# Side-chain requirements of a minibinder at a peroxiredoxin family surface

A tryptophan, lying in a loop just ahead of a Cys-Gly-Pro-Cys motif, marks the site examined on this peroxiredoxin family protein from Cytophagales. The binder was an 84-residue miniprotein. All structures and changes in binding described here were computed, and none was observed experimentally.

Target sequence: MLADKRKITIHRRGQANVDGQTIQLSELKGKYTLIEFWASWCGPCRAFNPELVELYNDQGFEILGVSLDSNKEKWEKAIEKDGLTWPNVSDLKGDNNEAAMIYGVRDIPDNFLIDENGIIIDRFIRGEKLQMRLKQLFNEKDGL

Starting binder sequence: MSPGIKFTKKVLALYAPPGYSLEEAVEVLENIGAEEIESHEMSESNKSYFFEYEGEELMPANAGEVVALFDVPDKVKEKLPVVQ

The two are predicted to dock like this:
Amino acid sequence: MLADKRKITIHRRGQANVDGQTIQLSELKGKYTLIEFWASWCGPCRAFNPELVELYNDQGFEILGVSLDSNKEKWEKAIEKDGLTWPNVSDLKGDNNEAAMIYGVRDIPDNFLIDENGIIIDRFIRGEKLQMRLKQLFNEKDGL
Amino acid sequence: MSPGIKFTKKVLALYAPPGYSLEEAVEVLENIGAEEIESHEMSESNKSYFFEYEGEELMPANAGEVVALFDVPDKVKEKLPVVQ
């Protein structure tokens, strides 16, 4: 049965990291990428971050953080406080983040797990479900 | 006891036992002399405040079904209510 999976396309110009460097999704070369929509002011997001950091350190997948912050200093502090070492971008437009609007992200946390072809293979996946999904995906690649 | 961030190693949840509302957490901070500098509400379940206390920032916020206090300095912890 054919699954109806969208191909994800980030905003044409990308969004900037905290150093002002524009990063586009197409620049990430991983087999699997989690696009994590969050913000420094988002309690549920911050609560999830420590678990995500542990999983990132244990698994070889990519993460792109897309922040709905409007205050750069709070965004930078939250990245540092939570130990987020993956690429993190924002247009600093808060709830009106253009990537969030394009992909229909109406509340956060939200995320998209995409494969190497940009196909969305899961949405709003976290915790044990995310961990098990990643193990399954990497075992399939290893078992070739 | 409801599940919550208190049970994670990375988030201090002594401020978010069952029965604490976000407003009660805010009141506790105000009573020790902290001052609200900003707030945010994306939804009823995703609301947060930023407070300043003795030059440090801290963030009471909804965190699922509990209230959590993020970024708590050690010197502030001893002034908060003991949780069970």
């Amino acid at each position: 049965m054919l699954a109806d999976k969208r191909k994800i396309t980030i905003h044409r110009r990308g969004q900037a990291n905290v150093d002002g460097q524009t990063i586009q999704l197409s620049e990430l070369k991983g087999k699997y990428t989690l696009i994590e929509f969050w913000a420094s002011w988002c309690g549920p997001c911050r609560a999830f971050n420590p678990e995500l950091v542990e999983l990132y350190n244990d698994q070889g997948f990519e993460i792109l953080g897309v922040s709905l912050d409007s205050n750069k200093e709070k965004w930078e502090k939250a990245i540092e406080k939570d130990g987020l070492t993956w690429p993190n971008v924002s247009d600093l437009k808060g709830d009106n983040n253009e990537a969030a609007m394009i992909y229909g992200v109406r509340d956060i946390p939200d995320n998209f797990l995409i494969d190497e072809n940009g196909i969305i293979i899961d949405r709003f996946i976290r915790g044990e479900k995310l961990q098990m999904r990643l193990k399954q995906l990497f075992n399939e690649k290893d078992g070739l | 006891m409801s599940p919550g961030i208190k049970f994670t190693k990375k988030v201090l949840a002594l401020y978010a036992p069952p029965g604490y509302s976000l407003e009660e957490a805010v009141e506790v901070l105000e009573n020790i002399g902290a001052e609200e500098i900003e707030s945010h509400e994306m939804s009823e379940s995703n609301k947060s405040y930023f407070f300043e206390y003795e030059g440090e920032e801290l963030m009471p916020a909804n965190a699922g079904e509990v209230v959590a206090l993020f970024d708590v300095p050690d010197k502030v912890k001893e002034k908060l209510p003991v949780v069970q």

In the starting model, the binder's His40, Met42, Phe50 and Met59 surrounded the target's Trp41. Binder Phe70 lay against a target helix at Gly43, Arg46 and Ala47, while binder Glu57 and Asp71 formed salt bridges with target Lys74 and Arg46, respectively. Each variant was made from, and compared with, the best design so far, termed the reference.

## The Arg46 helix and the Asp107 loop

Our calculations indicated that L12N/N62D strongly favored complex formation. Binder Leu12 had no steady partner, whereas Asn12 hydrogen-bonded to the target's Arg46 backbone and Asp82 and packed against its Pro50. Binder Val11 also replaced Lys10 against that proline. Position 62 only grazed target Gly43 and Pro44 before and after. The small amide, able to donate and accept hydrogen bonds, was the likelier source of the gain, although it was not tested alone. This variant became the reference.

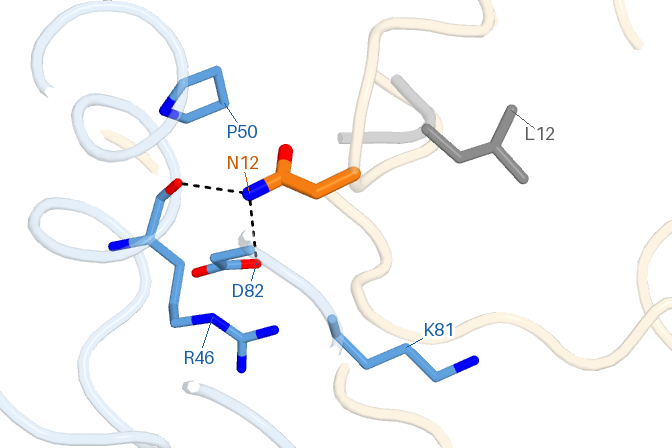
L12N near target Arg46, Pro50, Lys81 and Asp82, with the old binder laid onto the new pose; the old side chain is gray, the new one orange and target residues blue. The close-ups each come from a single predicted structure, whose polar contacts are dashed; the text follows the consensus of the predictions, so the two can differ.

After E57W/F70L, predicted binding was greatly reduced, and no reliable pose emerged. Tryptophan could not reproduce Glu57's salt bridge to target Lys74, and leucine lacked the flat ring that Phe70 laid over target Gly43, Arg46 and Ala47. Either change could have been responsible.

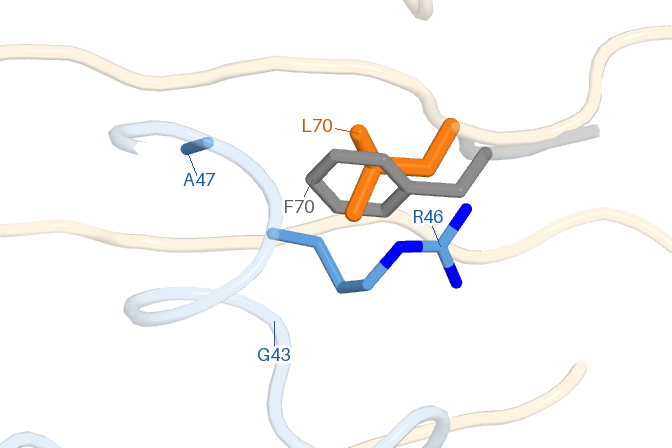
F70L beside target Gly43, Arg46 and Ala47.

With S43A/D62E, the modelled complex seemed more loosely bound. Removing the Ser43 hydroxyl removed its hydrogen bond to target Asp107, and the bonds from binder His40 to target Asp95 and from binder Asn46 to the target's Ile108 backbone also disappeared. Glu62 remained as peripheral as Asp62, so a general loosening along these target loops was a plausible explanation.

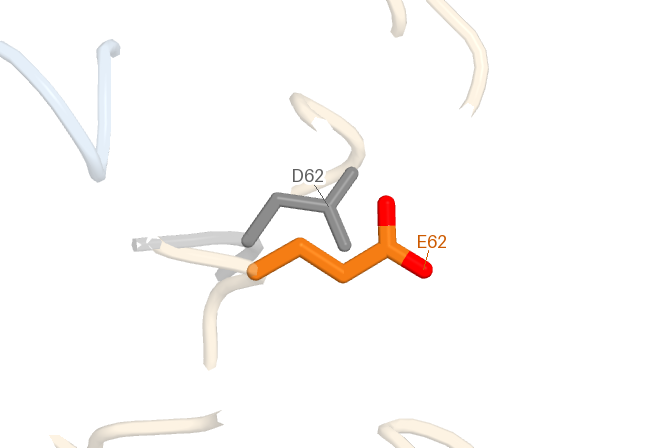
D62E, with no target residue close enough to be drawn.

For F70Y/D71S, the computed effect on binding was strongly unfavorable, leaving no dependable pose. Serine gave up the charge with which Asp71 had paired with target Arg46, and the added hydroxyl at position 70 may have fitted poorly against the target helix.

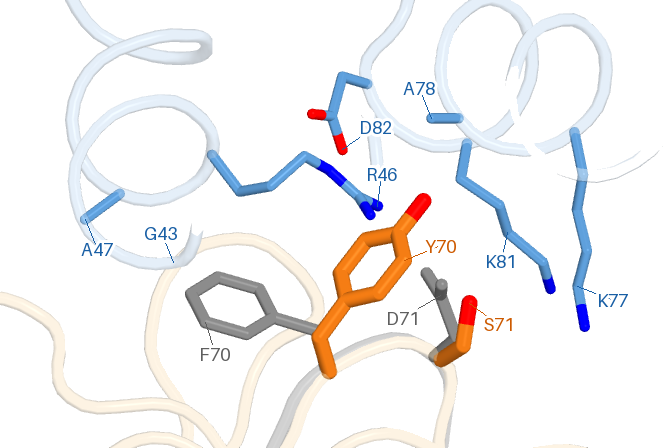
F70Y/D71S laid onto the earlier pose, near target Gly43, Arg46, Ala47, Lys77, Lys81 and Asp82.

## Around Trp41, Lys74 and Pro50

F50Q/E57A yielded a binder predicted to be looser than the reference. Phe50 had packed against target Trp41 and Lys74, but glutamine retained only the lysine contact, and Ala57 had no steady partner. Binder Glu38 took over the salt bridge to Lys74, which suggested that the missing aromatic packing mattered.

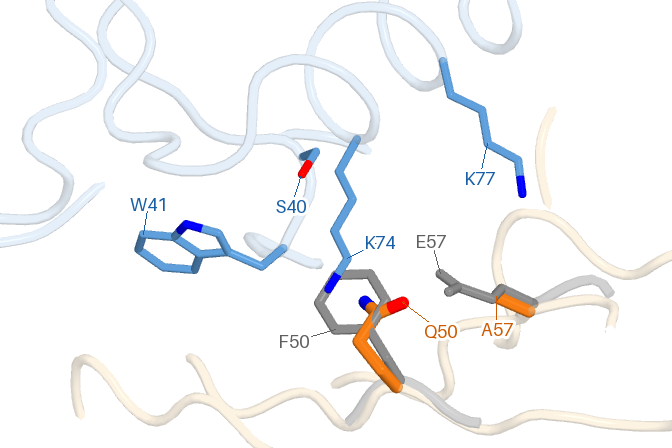
F50Q/E57A near target Ser40, Trp41, Lys74 and Lys77.

When F50A/M59D was examined, the result was a large predicted loss, with no credible pose. Both original side chains had covered target Trp41. Truncating one and charging the other probably deprived the indole of its nonpolar surroundings.

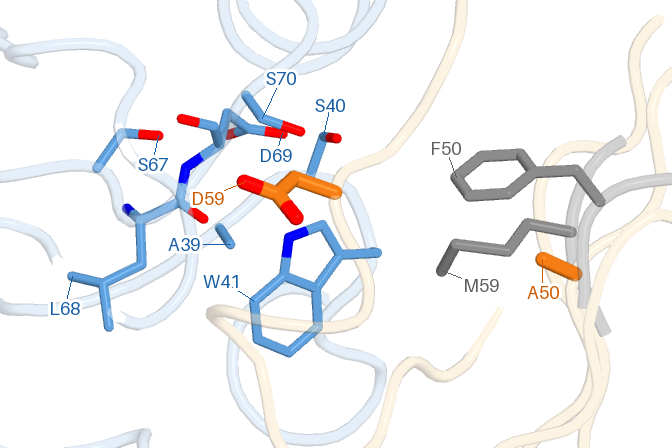
F50A/M59D laid onto the earlier pose, near target Ser40, Trp41 and Leu68.

Calculations on V11A/P60V indicated that it favored complex formation. Ala11 packed against target Pro50 as valine had, and neither residue at position 60 made steady contact with the target. Binder Glu38 gained a salt bridge to target Lys74, while binder Met59 lost contact with target Ser40. The benefit may therefore have been indirect and could not be assigned to either substitution. This variant became the reference.

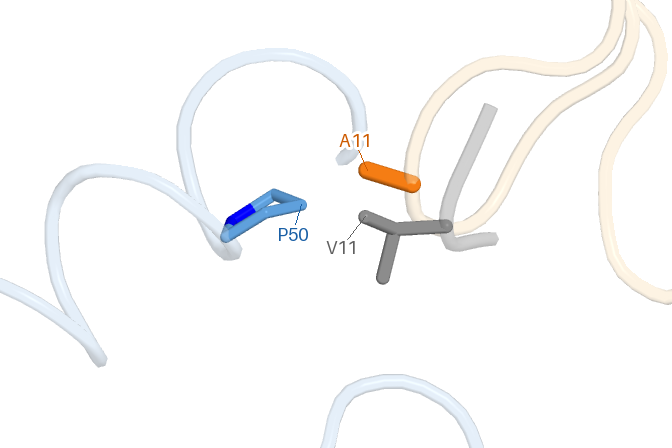
V11A beside target Pro50.

## The polar rim and the Trp41 loop

Modelled binding after E38D/N46D was reduced. Asp38 kept the salt bridge to target Lys74, although binder Glu57 lost its own. Asn46 had packed against target Pro44 and hydrogen-bonded to the Ile108 backbone; aspartate, which lacks the amide donor, merely brushed the proline. The binder's hydrogen bonds to target Asp95 and Asp107 also vanished, perhaps because a new negative charge was unwelcome near these acidic loops.

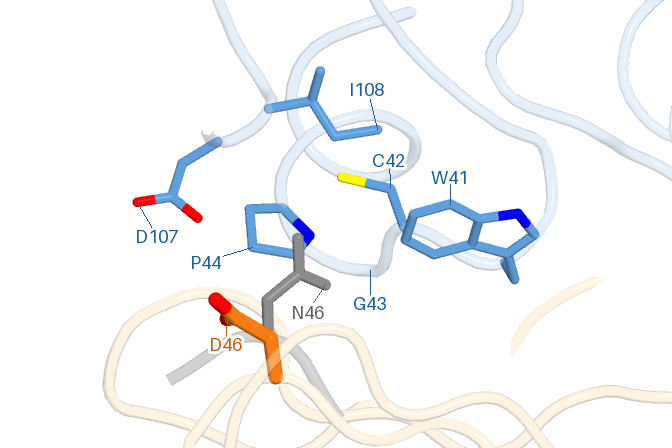
N46D near target Trp41, Cys42, Pro44, Asp107 and Ile108.

With E57N/A61L, the complex was predicted to be far more loosely bound, and its pose was unresolved. Glu57 had paired with target Lys74 and hydrogen-bonded through its backbone to target Lys77. Asparagine removed the charge, while leucine added bulk where Ala61 had just reached target Gly43. Crowding was possible, but the two effects could not be separated.

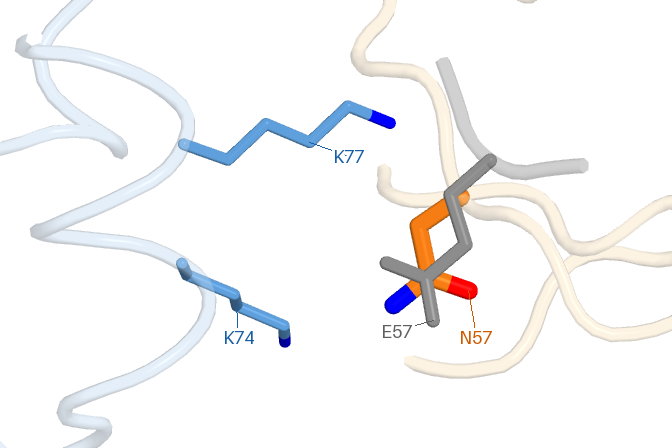
E57N beside target Lys74 and Lys77.

The computed effect of H40Y/F50Y was approximately neutral, and the reference was retained. Both tyrosines preserved packing against target Trp41, and Tyr50 still contacted target Lys74. The hydrogen bonds from binder positions 40 and 43 to target Asp95 and Asp107 were lost, implying that they were dispensable in this setting.

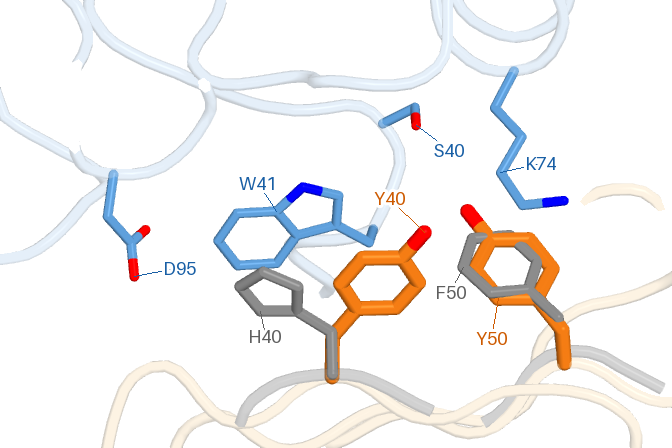
H40Y/F50Y near target Ser40, Trp41, Lys74 and Asp95.

H40R/M59Y gave a binder expected to be much looser. Arg40 replaced the hydrogen bond to target Asp95 with a salt bridge, and Tyr59 added hydrogen bonds to the target's Ser40 backbone and Arg46. Both still packed against Trp41, but binder Glu38 and Phe50 lost contact with target Lys74. The larger side chains may have disturbed that neighboring fit, though the contacts did not fully explain so large a loss.

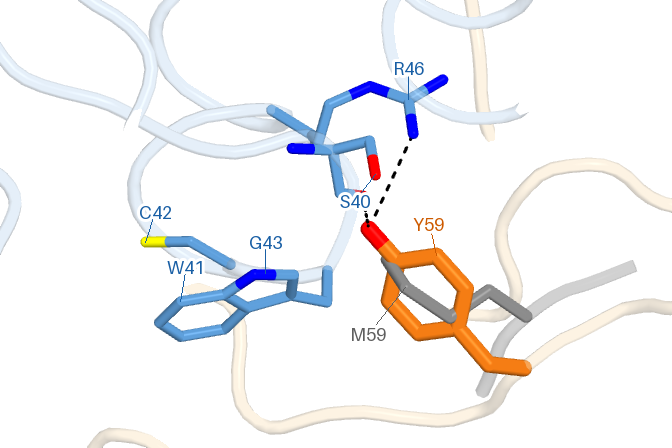
M59Y near target Ser40, Trp41, Cys42, Gly43 and Arg46.

## The binder's periphery

Examination of K77F/P81E returned predicted parity with the reference, which was kept. Neither binder position engaged the target steadily before or after, consistent with tolerance of such different chemistry.

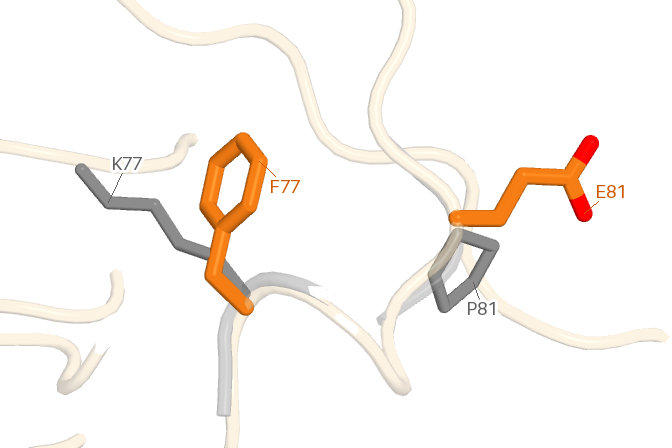
K77F/P81E, with no target residue close enough to be drawn.

Our calculations indicated that A11S/Q84E was essentially neutral, and it was not carried forward. Ser11 packed against target Pro50 as alanine had, suggesting room for a hydroxyl, and the binder's terminal position 84 remained without a steady partner.

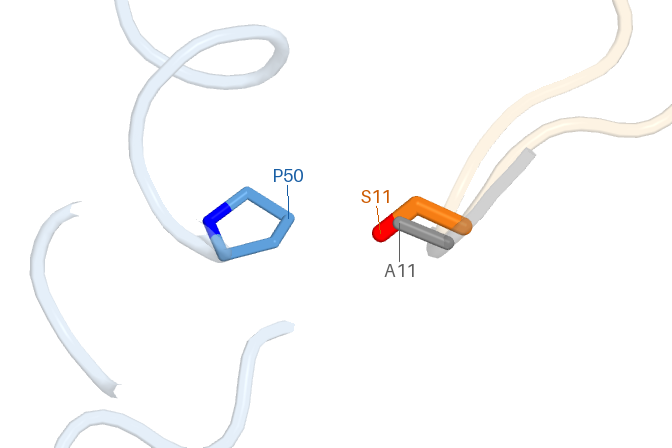
A11S beside target Pro50.

## The Lys74 and Arg46 helices

Following E57D/A63I, predicted binding was reduced. The shorter Asp57 lost the salt bridge to target Lys74 and only skimmed target Lys77, so charge alone appeared insufficient. Ile63 packed against target Gly43, Pro44 and Ala47, which alanine had scarcely reached, but binder Asn46 lost its Pro44 contact. The added packing either failed to compensate or itself crowded the helix.

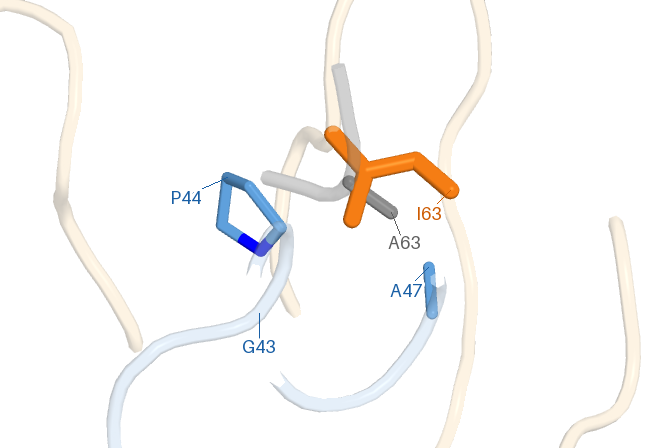
A63I beside target Gly43, Pro44 and Ala47.

With F50V/D71Y, the modelled complex seemed much more loosely bound, and no pose could be trusted. Valine removed the ring that had met target Trp41 and Lys74. Tyrosine eliminated the repulsion expected between Asp71 and target Asp82, but also the salt bridge to target Arg46.

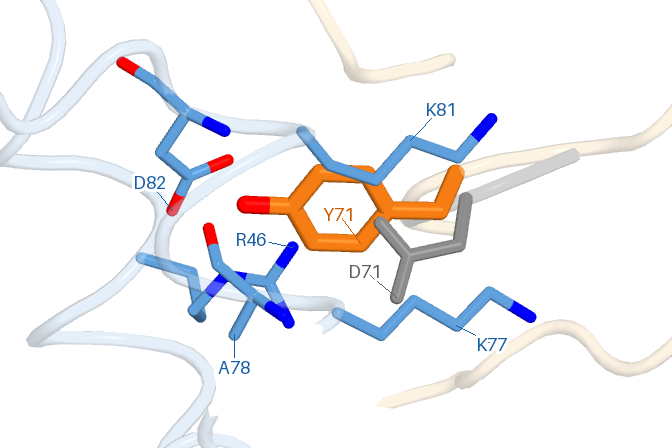
D71Y laid onto the earlier pose, near target Arg46, Lys77, Ala78, Lys81 and Asp82.

For H40Y/E57Y, the predicted effect was roughly neutral, so the reference stood. Tyr40 again packed against target Trp41, with loss of the binder's hydrogen bonds to Asp95 and Asp107. Tyr57 packed against target Lys74 and Lys77 and kept the backbone hydrogen bond to the latter. Ring contact with the lysines' aliphatic stems apparently stood in for the salt bridge.

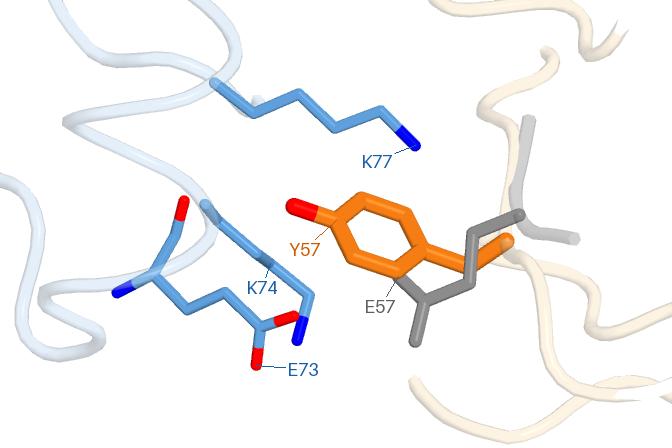
E57Y near target Glu73, Lys74 and Lys77.

M42I/F70V produced a binder computed to be looser, in a shifted pose. Met42 had touched target Trp41, Asp107 and Ile108, whereas isoleucine reached only Asp107. Val70 retained target Arg46 but not Gly43 or Ala47. Binder Asn12 lost its contacts with the target's Arg46 backbone and Pro50, despite a new salt bridge between binder Lys10 and target Glu54. The β-branched side chains probably lacked the reach to maintain the original fit.

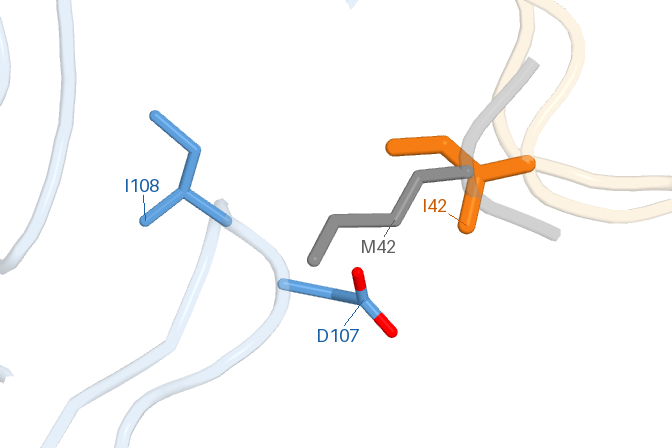
M42I beside target Asp107 and Ile108, with the old binder laid onto the new pose.

## Requirements of the site

The best design carried V11A/L12N/P60V/N62D. It was predicted to bind far better than the starting design, through a confidently modelled interface.

Final binder sequence: MSPGIKFTKKANALYAPPGYSLEEAVEVLENIGAEEIESHEMSESNKSYFFEYEGEELMVADAGEVVALFDVPDKVKEKLPVVQ

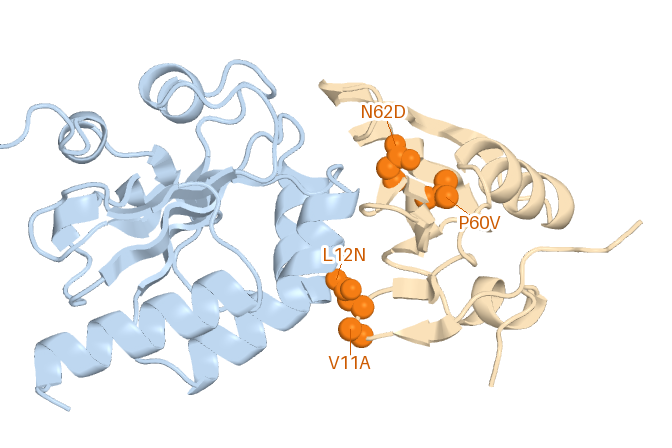
The final complex, with the target pale blue, the binder pale orange and side chains that differ from the start as orange spheres.

Because substitutions came in pairs, preferences at single positions remained inferences. Around target Trp41, the predictions favored aromatic residues at binder positions 40 (histidine or tyrosine) and 50 (phenylalanine or tyrosine), with flexible methionines at 42 and 59. Along the target's Arg46 helix, they favored Phe70 for packing, Asp71 for charge pairing and Asn12 for hydrogen bonding, with a small residue at position 11 against Pro50. Target Lys74 was suited by binder Glu38 together with glutamate or tyrosine at 57, and the target's Asp107–Ile108 loop by the neutral, polar Ser43 and Asn46.

The predictions argued against removing the ring at binder position 50, replacing Phe70 or Asp71, shortening position 57, placing an acid at 46, or adding bulk at 59, 61 or 63. Additional contacts did not ensure tighter modelled binding when the existing fit was disturbed.